# Nanobody variants against a bacterial HTH HARE-type domain protein

The target was a bacterial HTH HARE-type domain-containing protein.

Target sequence: MSRPAVLEQDPGAWMADAIDYIVRRANAVGTVTADDLRRDLPEPHHPNAVGRAFGIASSRNLITKVRPVNSTTRSRHGGGSWAWGLHESQMVRAA

Starting nanobody, numbered sequentially rather than by an antibody scheme: DVQLVESGGGLVQPGGSLRLSCAASGFTFSDYKMSWFRQAPGKEREFIGAITPLVGMTYYADSEKGRFTISRDNSKNTLYLQMNSLRPEDTAVYYCAASTQGNLKRISGYQYWGQGTLVTVSS

This is the structural model for those sequences.
Amino acid sequence: MSRPAVLEQDPGAWMADAIDYIVRRANAVGTVTADDLRRDLPEPHHPNAVGRAFGIASSRNLITKVRPVNSTTRSRHGGGSWAWGLHESQMVRAA
Amino acid sequence: DVQLVESGGGLVQPGGSLRLSCAASGFTFSDYKMSWFRQAPGKEREFIGAITPLVGMTYYADSEKGRFTISRDNSKNTLYLQMNSLRPEDTAVYYCAASTQGNLKRISGYQYWGQGTLVTVSS
């Protein structure tokens, strides 16, 4: 019996949606974090996919680091994540 | 009312090309993920690929071998499917679909569908 969830959770589809979400939130809210993405999108198939999504968006000059942030969870996590904003190339160009 | 209208289907010889269009109205096109599906006689409707609303990221079914390209023009409310190197097994009704963004964890399904356009690949 095939596992329908594997085909429905295409890693490429998740990645495409993640990158679009990152840019949309940065544009609408001003910044976006990994915690935002984990909260708002389904759990990805690969454990490092969230970091890869931000990496790809950054390498495409869609976003840039604004400031470091700490996780909002009460775990032992000590930071090492960022708030990202739109890269200057994505901002409306004034005449 | 929401409408999705496919066009560009027809009869084409193997090895040929077709460009399908999907004209959208009745909703804010730039807020929706758009997708192409197809259904051959006697088969289940098959996902071809999708394109995201803002950045325009595309992704395709694993079975797609790089012959099809999805694009969109948000200024014209139009989704496109460029099909090259067509084969008889590409014969199907091709549908465009639009998905509603889910609120938290996933895009659950496609809310709007076109009526389809027939593509026939035959000698």

All structures and binding effects described here were computed, not measured.

## CDR2 and its neighbouring loops

The binder with L54K, in CDR2, was predicted to bind less avidly than the starting design, which served as the baseline. The replacement exchanged a branched hydrocarbon for a long, flexible, positively charged side chain. Neither molecule could be placed reliably on the target, so no contact explained the difference, and L54 stayed.

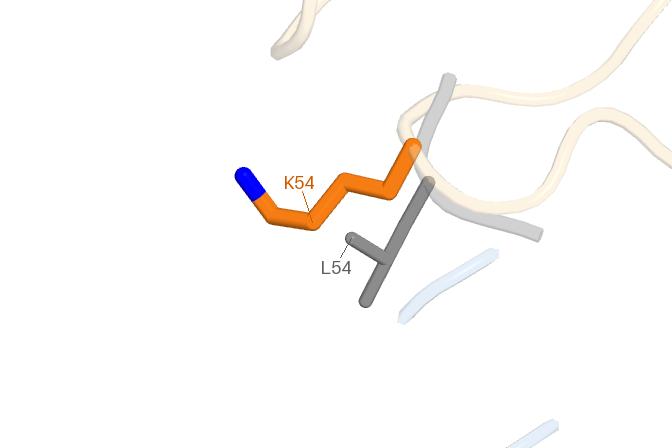
L54K, with the old binder laid onto the new pose, the old side chain in gray and the new one in orange; target residues, blue in the close-ups, are too distant to be drawn here. Dashes in these pictures mark polar contacts in a single prediction; a bond that most other predictions lack is treated as absent in the text.

With P53S + L54I + K105R applied, predicted binding was reduced. In CDR2, a rigid proline became a small polar serine and leucine became its beta-branched isomer, while CDR3 kept its positive charge in a different form. The pose remained uncertain, and the loss could not be assigned to any one of the three. None was kept.

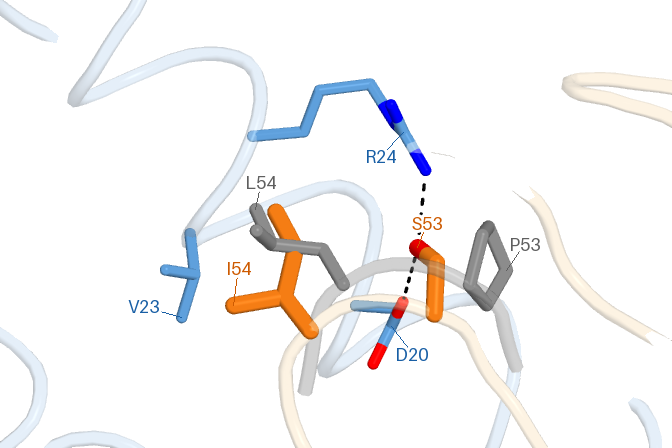
P53S and L54I, with target residues D20, V23 and R24.

For M57L, in CDR2, the computed bottom line was poorer binding. Leucine is about as hydrophobic as methionine, but it is branched and less able to adapt its shape. Without a dependable pose on either side of the comparison, there was no structural account of why that mattered, and the baseline stood.

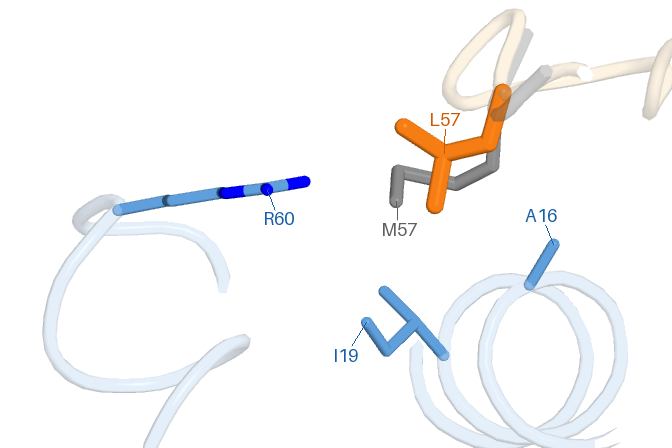
M57L, with target residues A16, I19 and R60.

The K33R + G56K + Y59M variant looked like a worse binder than the baseline in the prediction. It preserved the positive charge in CDR1, put a lysine in place of a flexible CDR2 glycine, and removed the ring and hydroxyl at CDR2 position 59. Any of these could have been costly, and no credible binding mode emerged to tell them apart. The set was dropped.

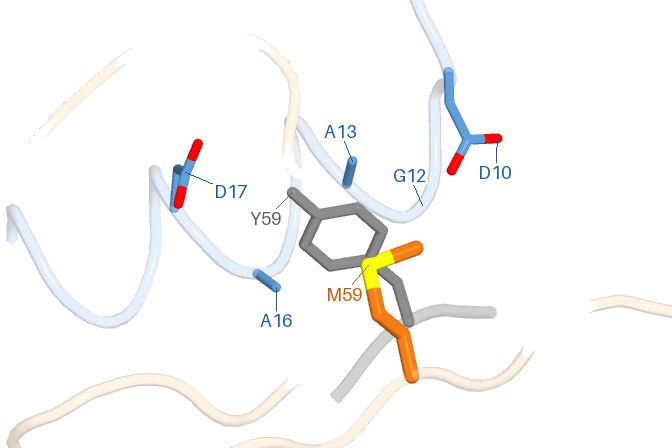
Y59M, with target residues D10, G12, A13, A16 and D17.

T52R amounted to a predicted downgrade in binding. A compact hydroxyl-bearing residue in CDR2 gave way to a much longer cation, changing size and charge together. The nanobody's position on the target was still unresolved, so the cause stayed open, and the threonine was retained.

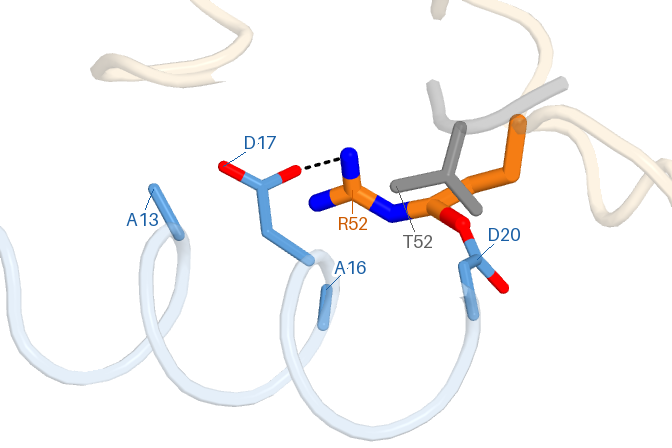
T52R, with target residues A13, A16, D17 and D20.

The binder with K33R + P53A + S108E was expected to bind less avidly than the baseline. This variant touched all three loops, with a bulkier cation in CDR1, a less constrained backbone in CDR2 and a new negative charge in CDR3. It gave no trustworthy contacts to interpret, and the result applied only to the combination, which was set aside.

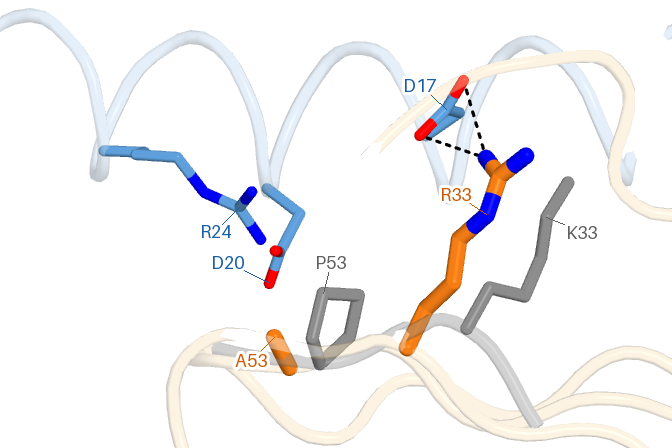
K33R and P53A, with target residues D17, D20 and R24.

With F29L + M57I + L104I applied, modelled binding was reduced. Each replacement exchanged one hydrophobic residue for another, in CDR1, CDR2 and CDR3 respectively, so shape changed more than polarity. The complex was too uncertain to show which change mattered, and the starting design remained the baseline.

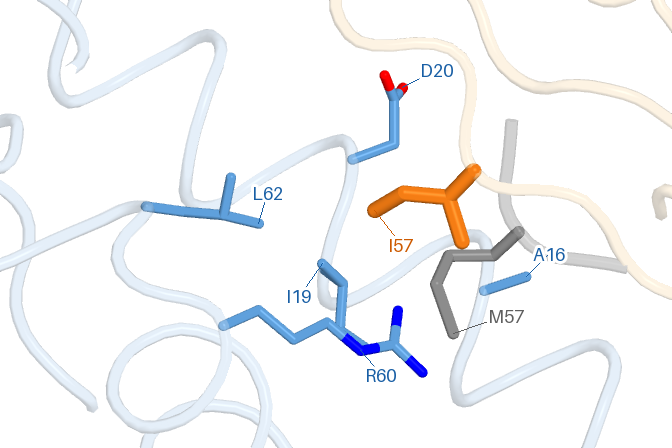
M57I, with target residues A16, I19, D20, R60 and L62.

The verdict on L54E was poorer predicted binding. Again there was no reliable pose, and the replacement was discarded. Both a positive and a negative side chain had now fared worse than leucine at this CDR2 position, which suggested that losing hydrophobic character mattered more than the sign of the charge.

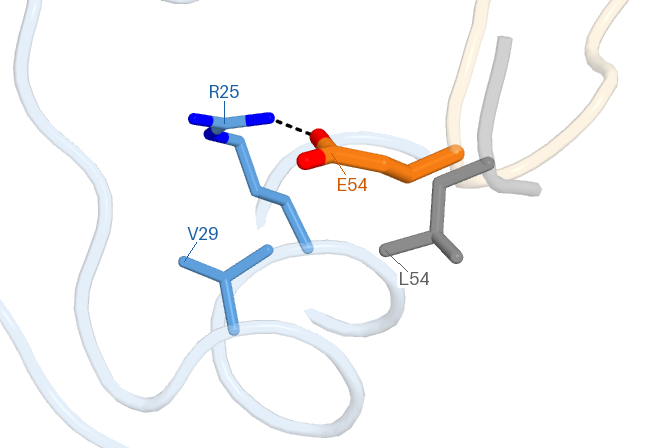
L54E, with the old binder laid onto the new pose and target residues R25 and V29 drawn.

The P53A + M57L + G102S variant looked like a far better binder than the baseline in the prediction, and it settled into a well-defined pose. In CDR2, the backbone of A53 hydrogen-bonded to target D20, and L57 lay against target A16 and I19. In CDR3, S102 rested on target D17. All four target residues belonged to one helical stretch.

Alanine has a backbone NH that proline lacks, which plausibly helped the loop engage a carboxylate, and leucine suited the small hydrophobic patch beside it. Still, no single replacement could take the credit. M57L alone had been unfavourable, P53A had appeared in a losing combination, and G102S had not been tried separately. The three may have depended on one another, and they went forward together as the new baseline.

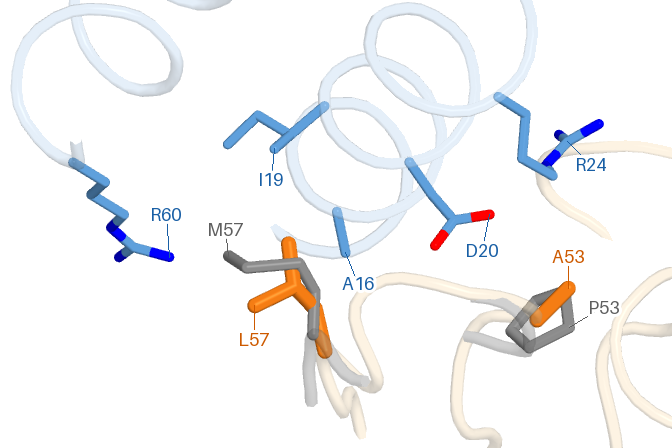
P53A and M57L, with target residues A16, I19, D20, R24 and R60.

## CDR2 side chains along the target helix

L54F came out as a predicted upgrade to binding. The leucine had hydrogen-bonded through its backbone to target D20 while lying against target V23 and R24. Phenylalanine kept all of this and also reached target N27, about a turn farther along the helix. The broader ring probably covered more of the surface formed by the valine and the arginine's long side chain, consistent with the earlier poor showing of charged residues here. F54 joined the baseline.

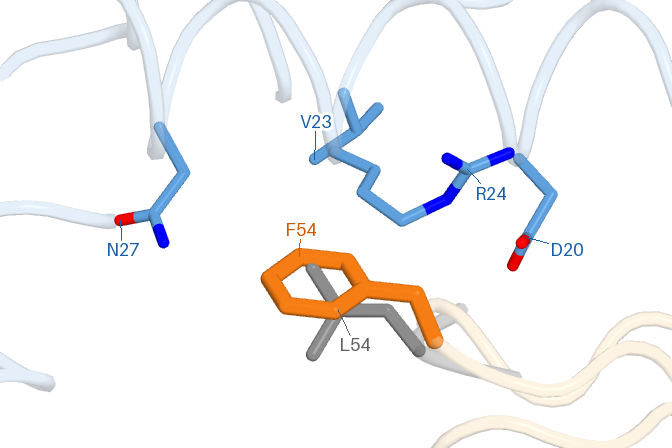
L54F, with target residues D20, V23, R24 and N27.

The binder with F54N was predicted to bind far less avidly than the baseline. Asparagine preserved the backbone hydrogen bond to target D20, added another hydrogen bond to it, and made contact with both D20 and R24. It did not reach target V23 or N27, however. The extra polar interaction was apparently poor compensation for the lost nonpolar packing, perhaps because an amide and a carboxylate must each give up water to pair. F54 was kept.

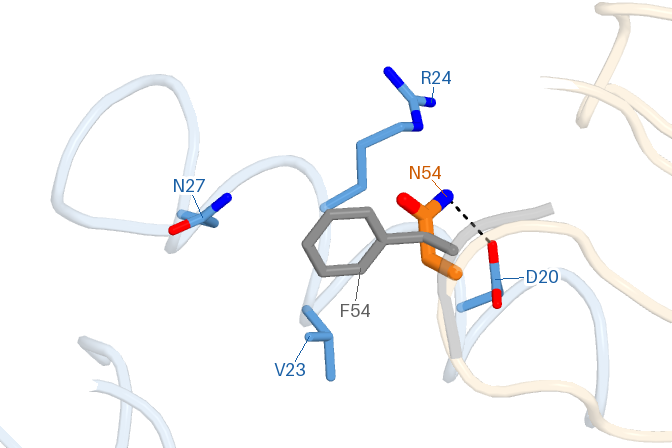
F54N, with target residues D20, V23, R24 and N27.

With L57I applied, predicted binding was roughly maintained. Isoleucine sat against target A16 and I19 just as leucine had, suggesting that this patch accepted either branching pattern in the current background. The pose shifted, and binder framework residue D62 no longer lay close to the like charge of target D10. Relieving that possible repulsion brought no net gain, and L57 remained in the baseline.

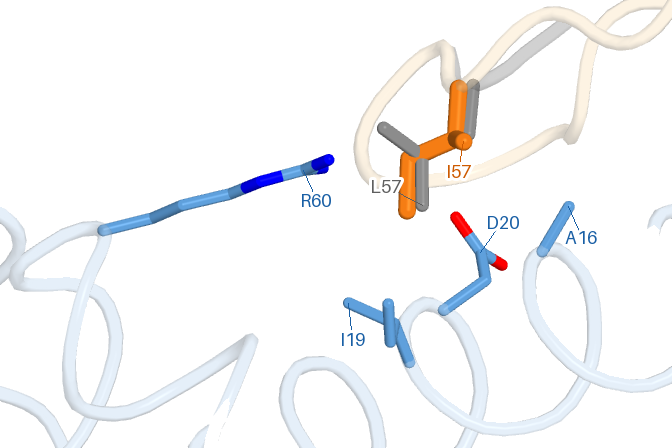
L57I, with target residues A16, I19, D20 and R60.

## The CDR3 side of the interface

For L57M + S102F + R106E, the computed bottom line was much poorer binding. In the baseline, CDR2 residue L57 had covered target A16 and I19, while in CDR3, S102 had touched target D17 and R106 had formed a salt bridge with target E8. The variant no longer had a reliable pose at all.

Reversing the charge at position 106 could have turned attraction into repulsion, phenylalanine may have been too large for the serine's place, and methionine may have fitted its patch less snugly. These possibilities could not be separated, and all three replacements were dropped.

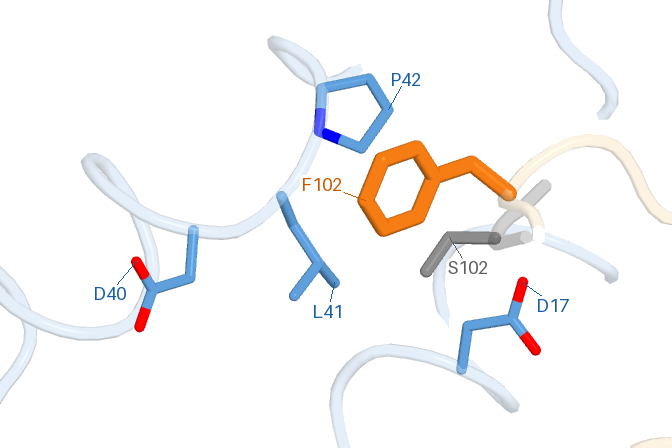
S102F, with the variant laid onto the earlier design's pose and target residues D17, D40, L41 and P42 drawn.

The L104G variant was modelled as a better binder than the baseline. This CDR3 leucine had made no consistent contact with the target, whereas glycine formed a backbone hydrogen bond to target D17. The effect extended into CDR2, where Y59 gained both packing and a hydrogen bond with the same aspartate, and V55 picked up target L62.

Glycine can adopt backbone angles that are difficult for other residues. A reasonable inference was that this freedom, or simply the loss of bulk, let CDR3 approach the helix and CDR2 seat more closely. G104 was carried forward.

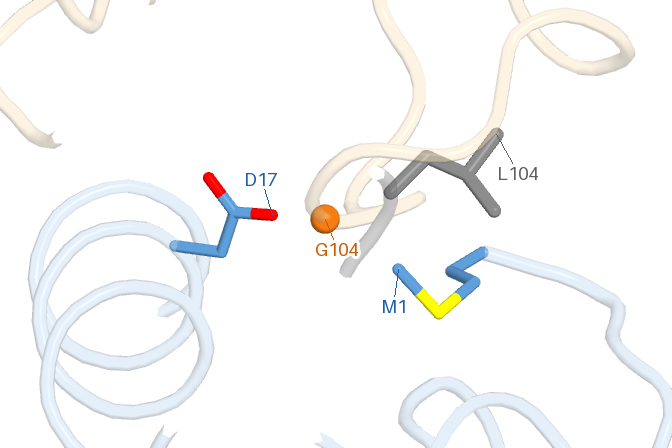
L104G, with target residues M1 and D17.

N103L represented a large predicted downgrade in binding. Both asparagine and leucine only grazed target D17, so the direct contacts of this CDR3 position did not explain the result. The losses appeared in CDR2: V55 left target L62, and Y59 lost its packing against target A16 and its hydrogen bond to target D17. Asparagine often stabilizes turns, and it may have supported a CDR3 shape on which the neighbouring loop's fit depended. N103 stayed.

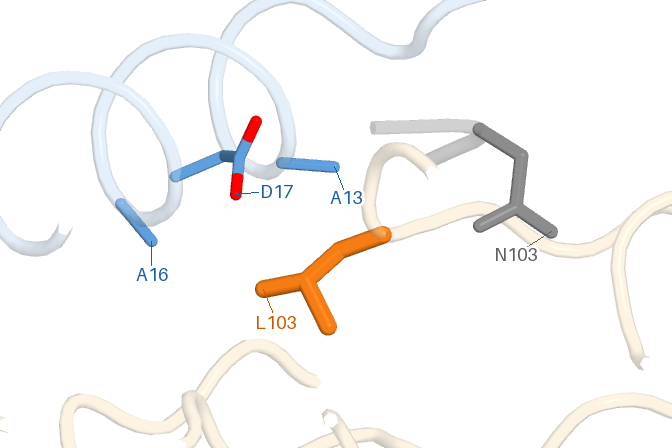
N103L, with the old binder laid onto the new pose and target residues A13, A16 and D17 drawn.

## CDR2 around target D20

The binder with T52R, this time made on the current baseline, was expected to bind far less avidly. T52 had nestled against target A16 and D20 and hydrogen-bonded to the aspartate. With arginine, no dependable pose remained. A cation might seem a natural partner for that acidic residue, but the threonine worked at close range, where there was probably no room for so long a side chain. That reading also fitted the earlier loss with T52R in the starting design, and T52 was retained.

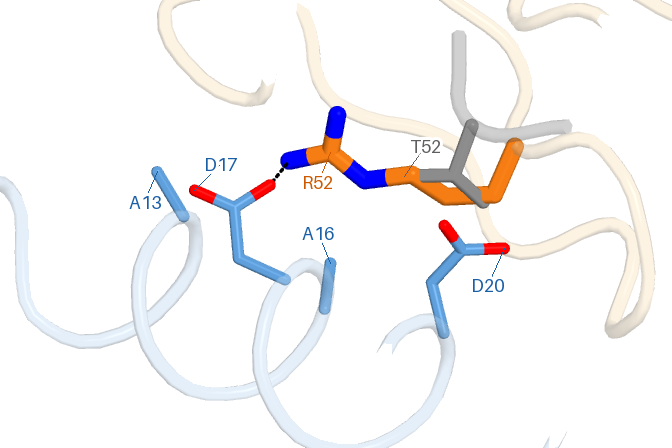
T52R, with target residues A13, A16, D17 and D20.

With F54D applied, predicted binding was greatly reduced. In this baseline, F54 lay against target V23 and R24, with its backbone hydrogen-bonded to target D20. The aspartate variant could not be placed with confidence. Although it might in principle have paired with target R24, it removed the nonpolar surface and probably brought a negative charge close to target D20. Lysine, glutamate, asparagine and aspartate had each lost to a hydrophobic residue here, pointing to packing as the main job of this side chain. F54 stayed.

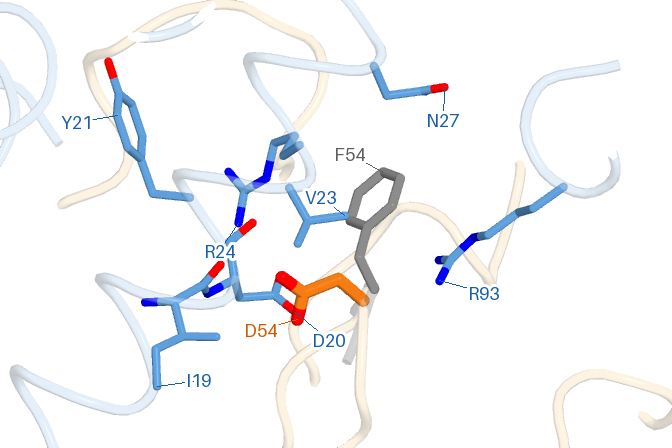
F54D, with the variant laid onto the earlier design's pose and target residues I19, D20, Y21, V23, R24, N27 and R93 drawn.

## The interface as a whole

The best design of the series carried P53A + L54F + M57L + G102S + L104G. It was predicted to bind far better than the starting nanobody, through a confidently modelled interface.

Final sequence: DVQLVESGGGLVQPGGSLRLSCAASGFTFSDYKMSWFRQAPGKEREFIGAITAFVGLTYYADSEKGRFTISRDNSKNTLYLQMNSLRPEDTAVYYCAASTQSNGKRISGYQYWGQGTLVTVSS

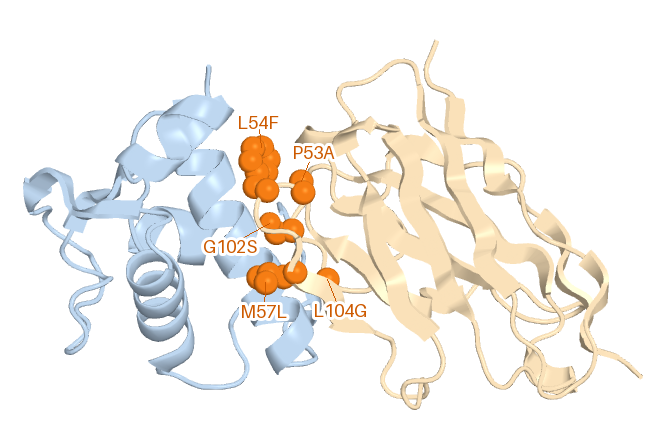
The whole final complex, with the target in pale blue, the binder in pale orange and the side chains that differ from the start as orange spheres.

The predictions favoured a binder that met the target's two helical aspartates, D17 and D20, at close range, largely through its backbone. Target D20 was held by binder T52 and the main chain of A53, F54 and V55. Target D17 took a salt bridge from binder K33 and hydrogen bonds from Y59 and the G104 backbone, while binder S102 lay against both it and target L41. Farther out, the backbone of binder T100 hydrogen-bonded to target R24, and binder K105 touched target A13 and formed a salt bridge with target D10. Binder D62 remained near that same aspartate as a possible repulsion.

Around this polar centre, the predictions favoured nonpolar cover: binder F54 over target V23 and R24, V55 against target V23 and L62, L57 on target A16 and I19, and Y59 across target A13 and A16.

For side chains, the preferred pattern was a compact polar residue at binder position 52, an aromatic ring at 54, leucine or isoleucine at 57, and asparagine followed by glycine at 103 and 104. Small residues at 53 and 102 and a positive charge at 106 also belonged to the best design, although they were tested only in combinations. The predictions argued against a long cation at 52, polar or charged side chains at 54, and leucine at 103 or 104, where residues that scarcely met the target still appeared to govern how well the loops fitted.